Designing a minibinder for a Rhodococcus DUF3846 protein

A phenylalanine on a target helix meets side chains from both helices of the 63-residue minibinder studied here. The target is a DUF3846 domain-containing protein from Rhodococcus, possibly just one domain of it. All structures and binding effects below are computed predictions, not laboratory measurements.

Target sequence: MDEEVLDRGLNLAPHPETQVHPTREDTTMRSLVQVIVIPADPQFPAFKASIEKGDYRAYRKVVGGPFECIDLDDPNVTLFCNEEGKLIGGEFNPRATTLLWTSTPVWRGRDVICGDVVLAGQPDDEGSTTSVPEELITDIFRSETFLVEHKDPEDGEAELVAALHCDYWAALFEAIHLIDARRWEGTVRVVAA

Starting binder: MSEKEKEAKKAKLEEMKKSLEEGKKEREEILKSGKGDPKDIKLIIKAYEVFIKIVESQLKELD

This is the structural model for those sequences.
């Protein structure tokens, strides 16, 4: 086993230091939430993990410290990142930043995400995080063709543009440019074709 | 991929690269002006540089 890979994996790879509760066959679906980890280092893929409901220590472990939460409407997730990531010199996270800029265009070119990130579903009625939407899991890990959708903020009229790529992150990246080039002011999302 | 599809994809990628270069240039001008926190602006410039490299790699794959 290559120790250099394991050392780097402890911060960026889908390996055990960042997973307090590995998927267990004896745990009911109601006690686990499905999350997506987005390592800052792009050589490592985003990956799925299971975290016990309410176990915020797992989130802190992945992001490497106390976290801040950013709620996104589309996709409907909460993004967890290190609240001091830029101050402690955390590595720029291109995939998480692209997601932020597409979901919240006011931050495009004005803020960035650093460090490893966790996506979870937004809180339920009891205030606990939930699983990421199953559609997002499909989009990130299975879908091969995408459209970029813009909905007009006043009448909700949709415009759909074929994306160039077979990869969710690349399609999301293309969406940023469409927002600017088309001067889109409404909601934008990536949709599997 | 058809030749028509390849040409359309290349044209889109070049448009994306041009947009990113303009965004980077705007941030460089802000940095020169002394407005804002230079550490934050340098991180944003780095983000644009990473994004430009991604587009350049995709363009190379079409050659």
């Amino acid at each position: 086993m290559d120790e250099e890979v394991l050392d780097r994996g402890l911060n960026l790879a889908p390996h055990p230091e960042t997973q307090v509760h590995p998927t267990r066959e004896d745990t009911t679906m109601r006690s686990l939430v499905q999350v997506i980890v987005i390592p800052a280092d792009p050589q490592f893929p985003a990956f799925k993990a299971s975290i016990e409901k309410g176990d915020y220590r797992a989130y802190r472990k992945v992001v490497g410290g106390p976290f801040e939460c950013i709620d996104l409407d589309d996709p409907n997730v909460t993004l967890f990142c290190n609240e001091e990531g830029k101050l402690i010199g955390g590595e720029f996270n291109p995939r998480a930043t692209t997601l932020l800029w597409t979901s919240t265009p006011v931050w495009r070119g004005r803020d960035v995400i650093c460090g490893d990130v966790v996506l979870a579903g937004q809180p339920d009625d009891e205030g606990s995080t939930t699983s990421v939407p199953e559609e997002l899991i499909t989009d990130i890990f299975r879908s091969e063709t995408f459209l970029v959708e813009h909905k007009d903020p006043e009448d909700g009229e949709a415009e759909l543009v074929a994306a160039l790529h077979c990869d969710y992150w690349a399609a999301l990246f293309e969406a940023i440019h469409l927002i600017d080039a088309r001067r889109w002011e409404g909601t934008v999302r990536v949709v599997a074709a | 991929m058809s030749e028509k599809e390849k040409e359309a994809k290349k044209a889109k990628l070049e448009e994306m690269k041009k947009s990113l270069e303009e965004g980077k240039k705007e941030r460089e001008e802000i940095l020169k002006s002394g407005k804002g926190d230079p550490k934050d602006i340098k991180l944003i410039i780095k983000a644009y540089e990473v994004f430009i490299k991604i587009v350049e790699s995709q363009l190379k794959e079409l050659d």

That phenylalanine is Phe173. The binder's first helix runs past it and the target's Leu164, Glu174 and His177, while the second also reaches Lys86, Phe92, Trp101 and a loop around Arg110. Each mutant is compared with the parent, the best design so far, which is initially the starting binder.

What does L20V do in the binder's first helix? The mutant is expected to be a much weaker binder. Leu20 rests against the target's Phe173, and with valine the complex cannot be modelled reliably. Valine is shorter and less suited to a helix, so it may fail to reach the ring or may loosen the binder's fold.

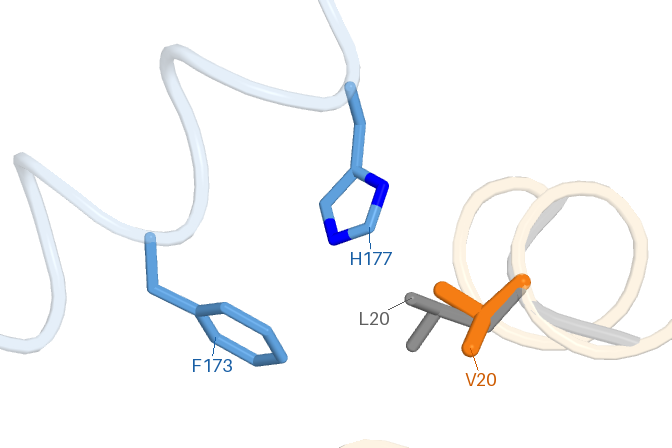
L20V overlaid on the parent's pose near target Phe173 and His177, with the old side chain gray, the new one orange and target residues blue. Dashes in these pictures mark polar contacts in a single prediction; a bond that most other predictions lack is treated as absent in the text.

How do L13W in the first helix and I44D in the second fare together? This mutant is expected to be a far weaker binder. Leu13 has no lasting contact with the target, whereas Ile44 lies against the target's Gly109 and Arg110. No dependable pose emerges. Aspartate may be costly to bury despite the nearby arginine, but the bulky tryptophan could also be responsible.

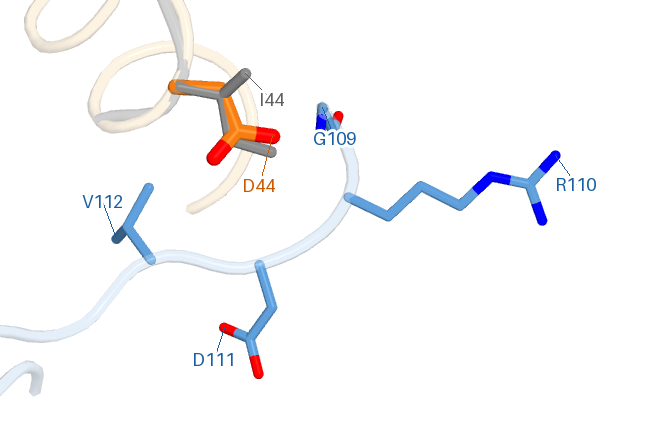
I44D overlaid on the parent's pose beside target Gly109, Arg110, Asp111 and Val112.

What follows from A47I, midway along the second helix? A much weaker binder is expected. Ala47 sets its methyl group against the target's Phe92, and the mutant's placement is uncertain. An alanine at an interface can mark a spot where the backbones approach closely, and a branched side chain may push them apart.

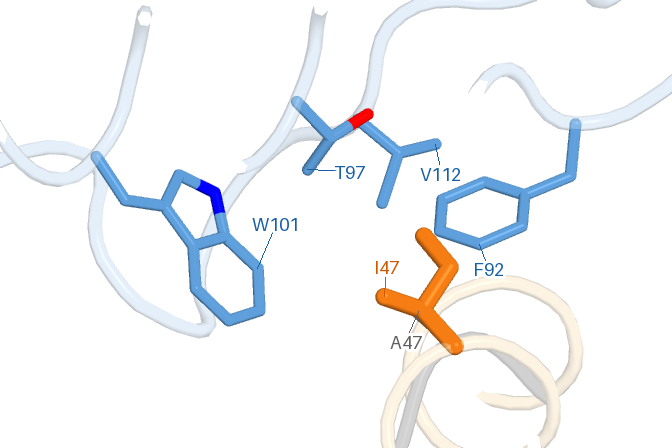
A47I overlaid on the parent's pose among target Phe92, Thr97, Trp101 and Val112.

What happens when E15L is paired with I44H? The pair is expected to make a far weaker binder. Glu15 has no regular partner on the target, while Ile44 covers the target's Gly109 and Arg110. The mutant does not settle into a credible pose. A flat, polar histidine may fit that loop poorly, though its effect cannot be separated from that of the leucine.

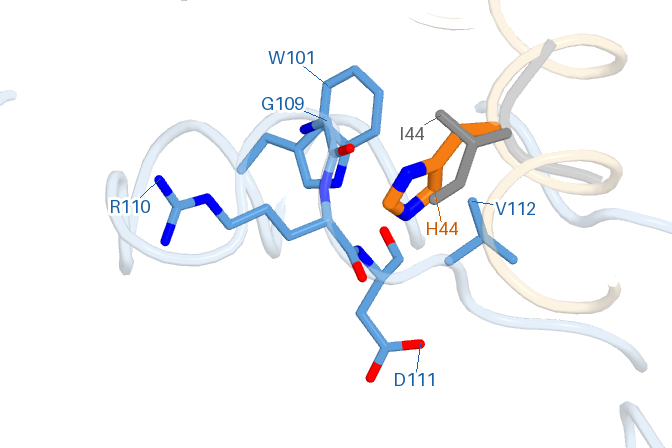
I44H overlaid on the parent's pose near target Trp101 and the loop from Gly109 to Val112.

How does the binder respond to V55K, late in the second helix? It is expected to become a much weaker binder. Val55 is one of the nonpolar side chains around the target's Phe173, and no trustworthy complex is found with lysine. Burying a charged group in this cluster would plausibly cost more in lost hydration than it returns.

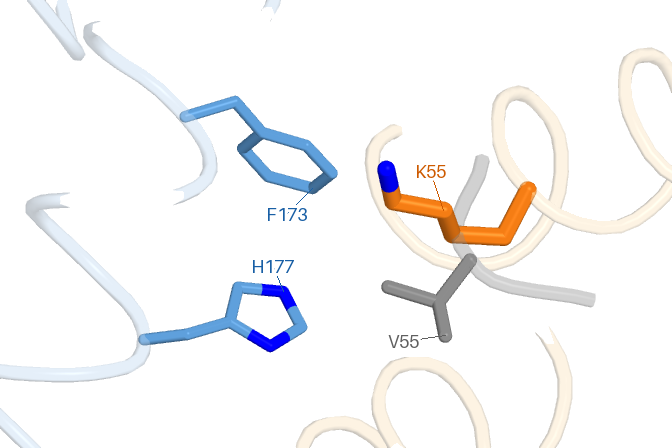
V55K beside target Phe173 and His177.

What does M16F bring to the first helix? The mutant is expected to be a much stronger binder. Met16 touches the target's Phe173, Glu174 and His177. Phe16 keeps Phe173 and His177 but exchanges Glu174 for the nonpolar Ile176. A rigid aromatic ring probably fills this space better than flexible methionine and gives up less freedom on binding. This mutant becomes the parent.

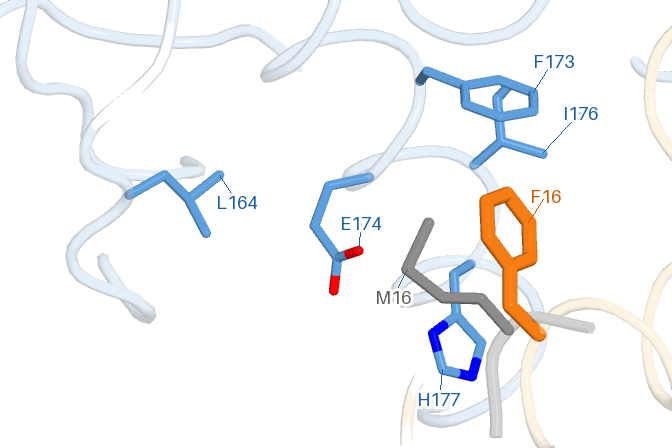
M16F with target Leu164, Phe173, Glu174, Ile176 and His177.

Where do E15K and I54V lead in combination? The result is expected to be a far weaker binder. In the parent, Glu15 only grazes the target's His177, and Ile54 leans on the target's Phe173. The mutant's pose is too uncertain to interpret. Losing a carbon at position 54 could leave a gap beside the ring, although the charge reversal at position 15 may matter too.

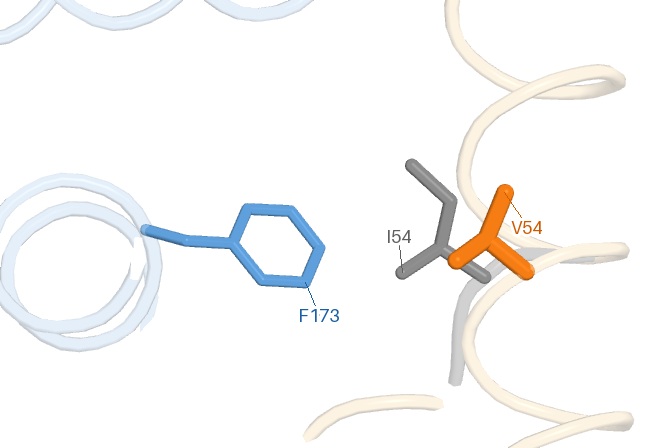
I54V overlaid on the parent's pose next to target Phe173.

What is the effect of K12F, a helical turn before position 16? It is expected to give a stronger binder. Lys12 forms a salt bridge with the target's Glu174 and lies along His177. Phe12 forfeits the bridge, stays against both residues and also meets the target's Leu164 and Leu178. Covering those leucines seems to be worth more than a charge pair that water can compete for. K12F joins M16F in the parent.

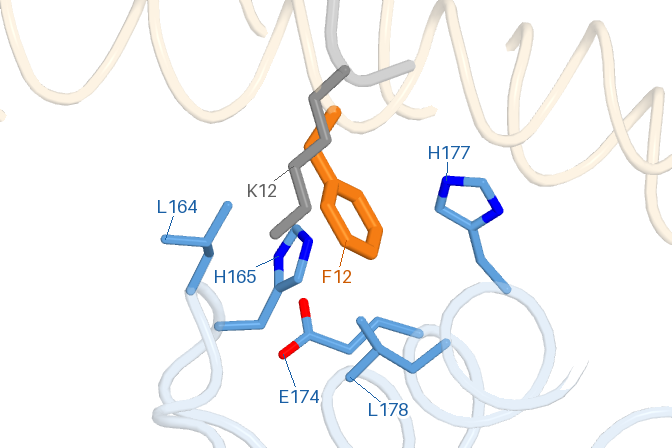
K12F among target Leu164, His165, Glu174, His177 and Leu178.

What about A8K together with F16S, both in the first helix? This mutant is expected to be a much weaker binder. Ala8 just brushes the target's Leu164, while Phe16 nestles against the target's Phe173, Ile176 and His177. The mutant has no reliable pose. A small, polar serine would leave the ring's space empty, making it the likelier cause, though the lysine is not tested alone.

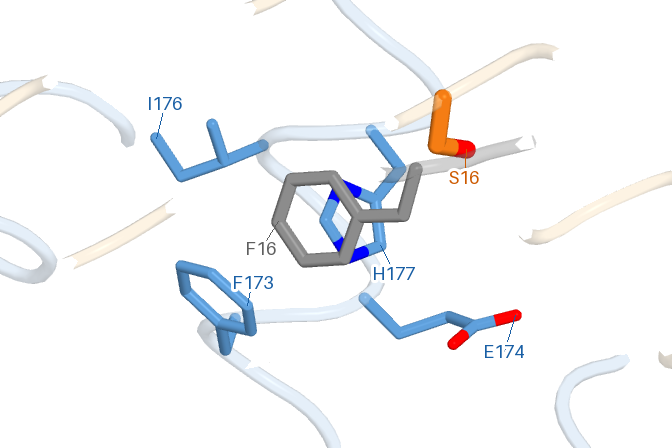
F16S beside target Phe173, Glu174, Ile176 and His177.

How does Y48W play out in the second helix? A far weaker binder is expected. Tyr48 sits against the target's Trp101, and with tryptophan in its place the binder cannot be positioned with confidence. The larger double ring may not fit there. Two aromatic side chains need room and a suitable angle to pack well.

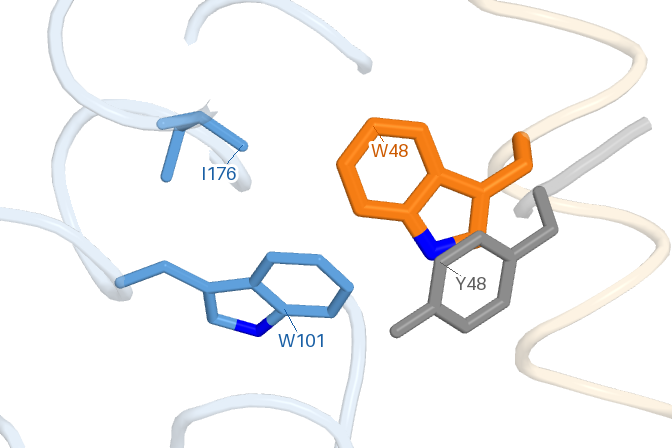
Y48W near target Trp101 and Ile176.

What does A47L do at the position where isoleucine was tried? It too is expected to produce a much weaker binder. The parent's Ala47 abuts the target's Phe92, and leucine leaves the complex poorly defined. Leucine branches farther from the backbone than isoleucine and suits helices well, so size is the likeliest problem they share.

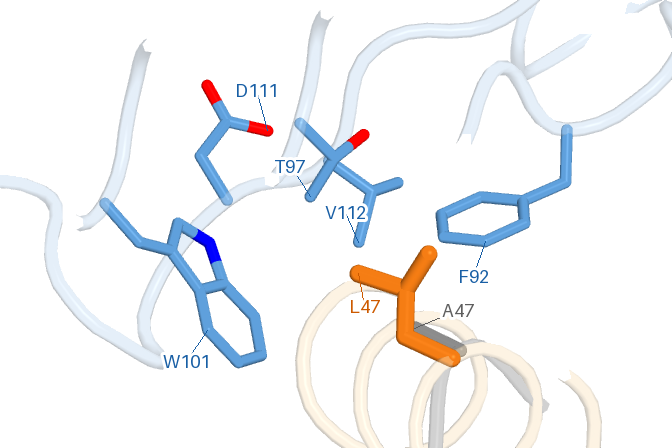
A47L overlaid on the parent's pose among target Phe92, Thr97, Trp101, Asp111 and Val112.

What comes of K39H and D40M, neighbours early in the second helix? Together they are expected to make a stronger binder. Neither Lys39 nor Asp40 engages the target consistently. His39 now hydrogen bonds to the backbone of the target's Lys86, and Met40 lies against that lysine and the target's Asp111. The binder's Leu43 also gains the target's Val112. The interface seems to extend at this end, and removing Asp40 may ease repulsion from Asp111. Neither substitution can be credited alone, and both pass into the parent.

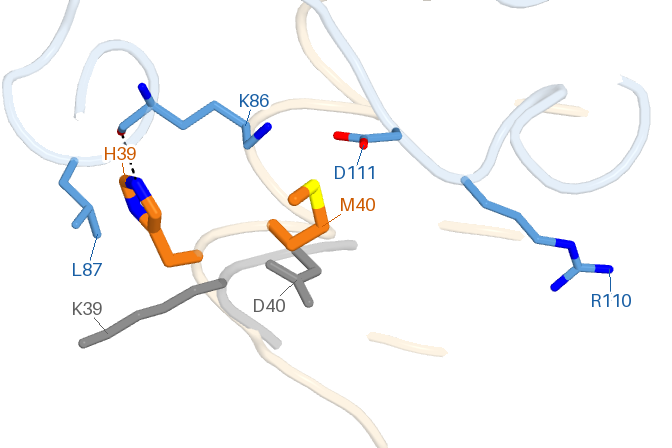
K39H and D40M with target Lys86, Leu87, Arg110 and Asp111.

What difference does the added hydroxyl of F12Y make? The mutant is expected to be a far weaker binder. Phe12 fits among the target's Leu164, Glu174, His177 and Leu178. The mutant adopts a different pose, in which Tyr12 keeps only Leu164 of these and picks up the target's His165. The original spot may offer neither room nor a suitable partner for a hydroxyl.

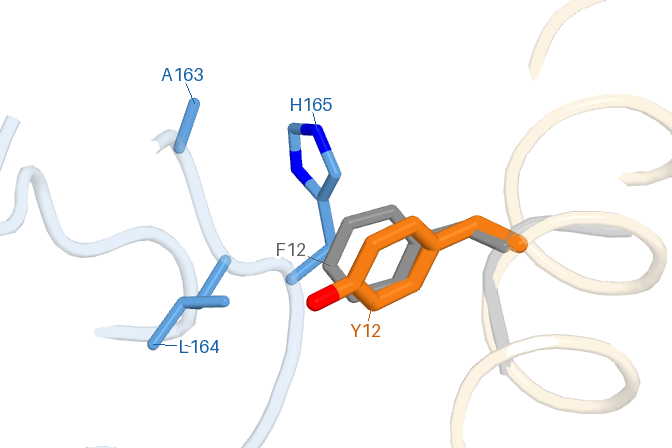
F12Y with the parent overlaid on the new pose, near target Ala163, Leu164 and His165.

How does the first helix take F16P? The substitution is expected to yield a much weaker binder. Phe16 contacts the target's Phe173, Ile176 and His177, but Pro16 reaches only His177. The binder's Leu20 gains His177, while its Phe12 loses that residue and its Phe51 loses the target's Thr97. Proline removes the aromatic ring and cannot donate a helical backbone hydrogen bond, which may explain why the disturbance spreads.

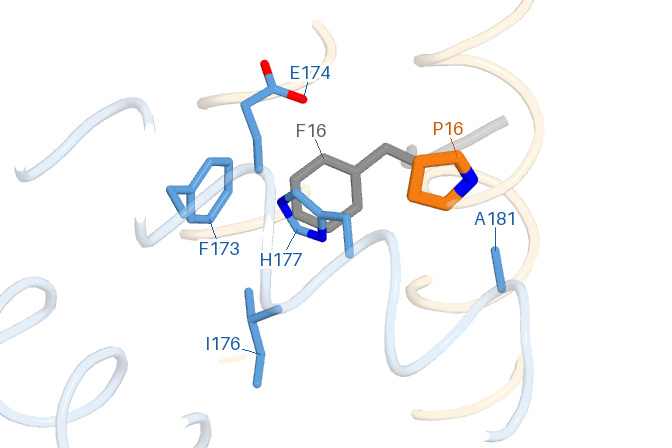
F16P beside target Phe173, Glu174, Ile176, His177 and Ala181.

What does Q58H change near the end of the second helix? The mutant is expected to be about as strong a binder as the parent. Gln58 only skims the target's Phe173, and His58 holds no lasting contact. This position appears to lie at the rim, where either polar side chain can face water. The parent keeps its glutamine.

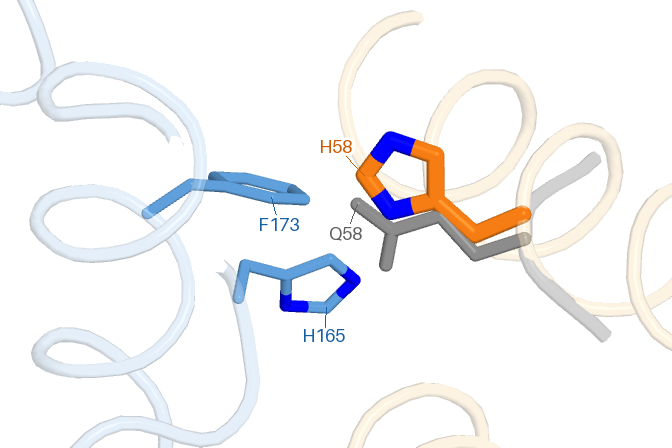
Q58H near target His165 and Phe173.

How does I44N fare as a single substitution? It is expected to give a far weaker binder. Ile44 covers the target's Gly109 and Arg110, whereas Asn44 lies against Arg110 and Asp111 and hydrogen bonds to the backbone of both. The binder's Lys9 gains a salt bridge with the target's Glu174, but its Arg27 loses a hydrogen bond to the Gly109 backbone. New polar contacts must repay the cost of shedding water, and these apparently cannot replace isoleucine's nonpolar fit. The same preference could underlie the results with aspartate and histidine here.

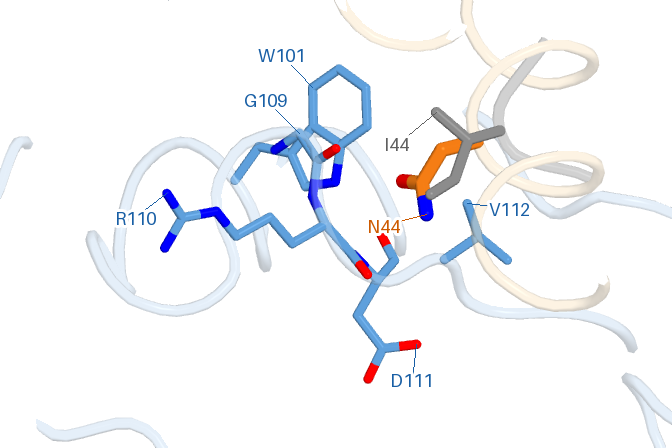
I44N near target Trp101, Gly109, Arg110, Asp111 and Val112.

And what does M40W do, early in the second helix? This mutant is expected to be a weaker binder. Like Met40, Trp40 touches the target's Lys86 and Asp111, and it adds a hydrogen bond to the target's Arg110 backbone. The contacts alone do not explain the decline. Methionine may simply adapt to this spot more easily than a broad, rigid ring.

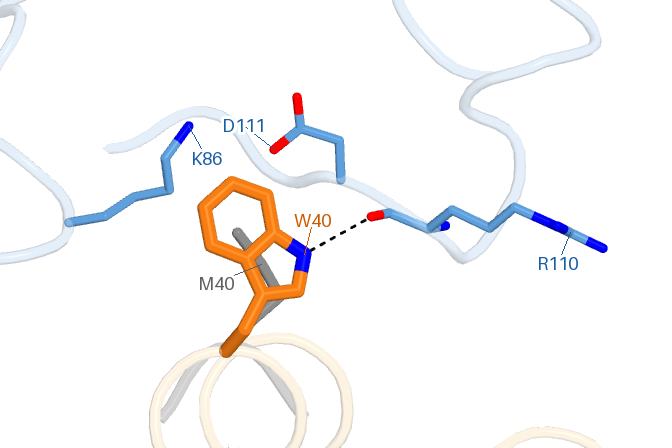
M40W with target Lys86, Arg110 and Asp111.

The best design overall carries K12F, M16F, K39H and D40M. It is expected to be a much stronger binder than the starting design, and its interface is modelled with confidence.

Final binder: MSEKEKEAKKAFLEEFKKSLEEGKKEREEILKSGKGDPHMIKLIIKAYEVFIKIVESQLKELD

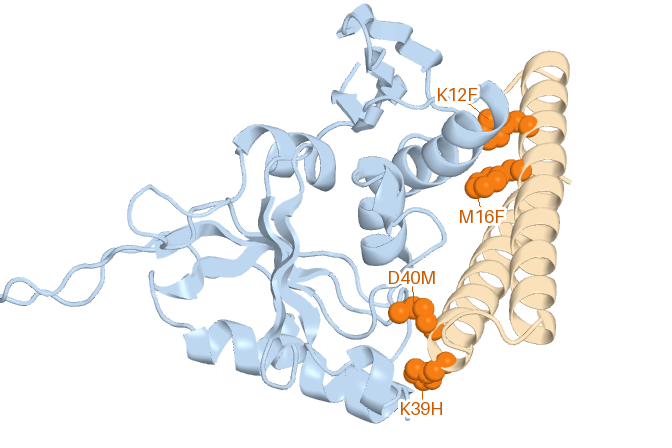
The final complex, with the target pale blue, the binder pale orange and the side chains that differ from the start as orange spheres.

The predictions favor a closely fitted nonpolar surface around the target's Phe173. In the binder's first helix, that means phenylalanine at position 16, against Phe173, Ile176 and His177, and at position 12, against Leu164 and Leu178. They also favor keeping Leu20, along with Val55 and probably Ile54 beside Phe173. The binder's Phe51 spans the target's Phe92, Trp101 and Phe173, though it is never varied.

Elsewhere in the second helix, the preferred side chains are a small alanine at 47 against the target's Phe92, tyrosine at 48 against Trp101 and isoleucine at 44 against Gly109 and Arg110. Histidine at 39 and methionine at 40 are favored as a pair near the target's Lys86. The binder's Ser19 and Arg27 supply hydrogen bonds to the target's Asp180 and Gly109 backbone, while position 58 accepts glutamine or histidine.

The predictions argue against extra bulk at 40, 47 and 48, a shorter side chain at 20, a hydroxyl on the ring at 12, proline at 16, a charge at 55 and polar replacements at 44. On this target they favor side chains that match the available space, even over ones that add a hydrogen bond or salt bridge.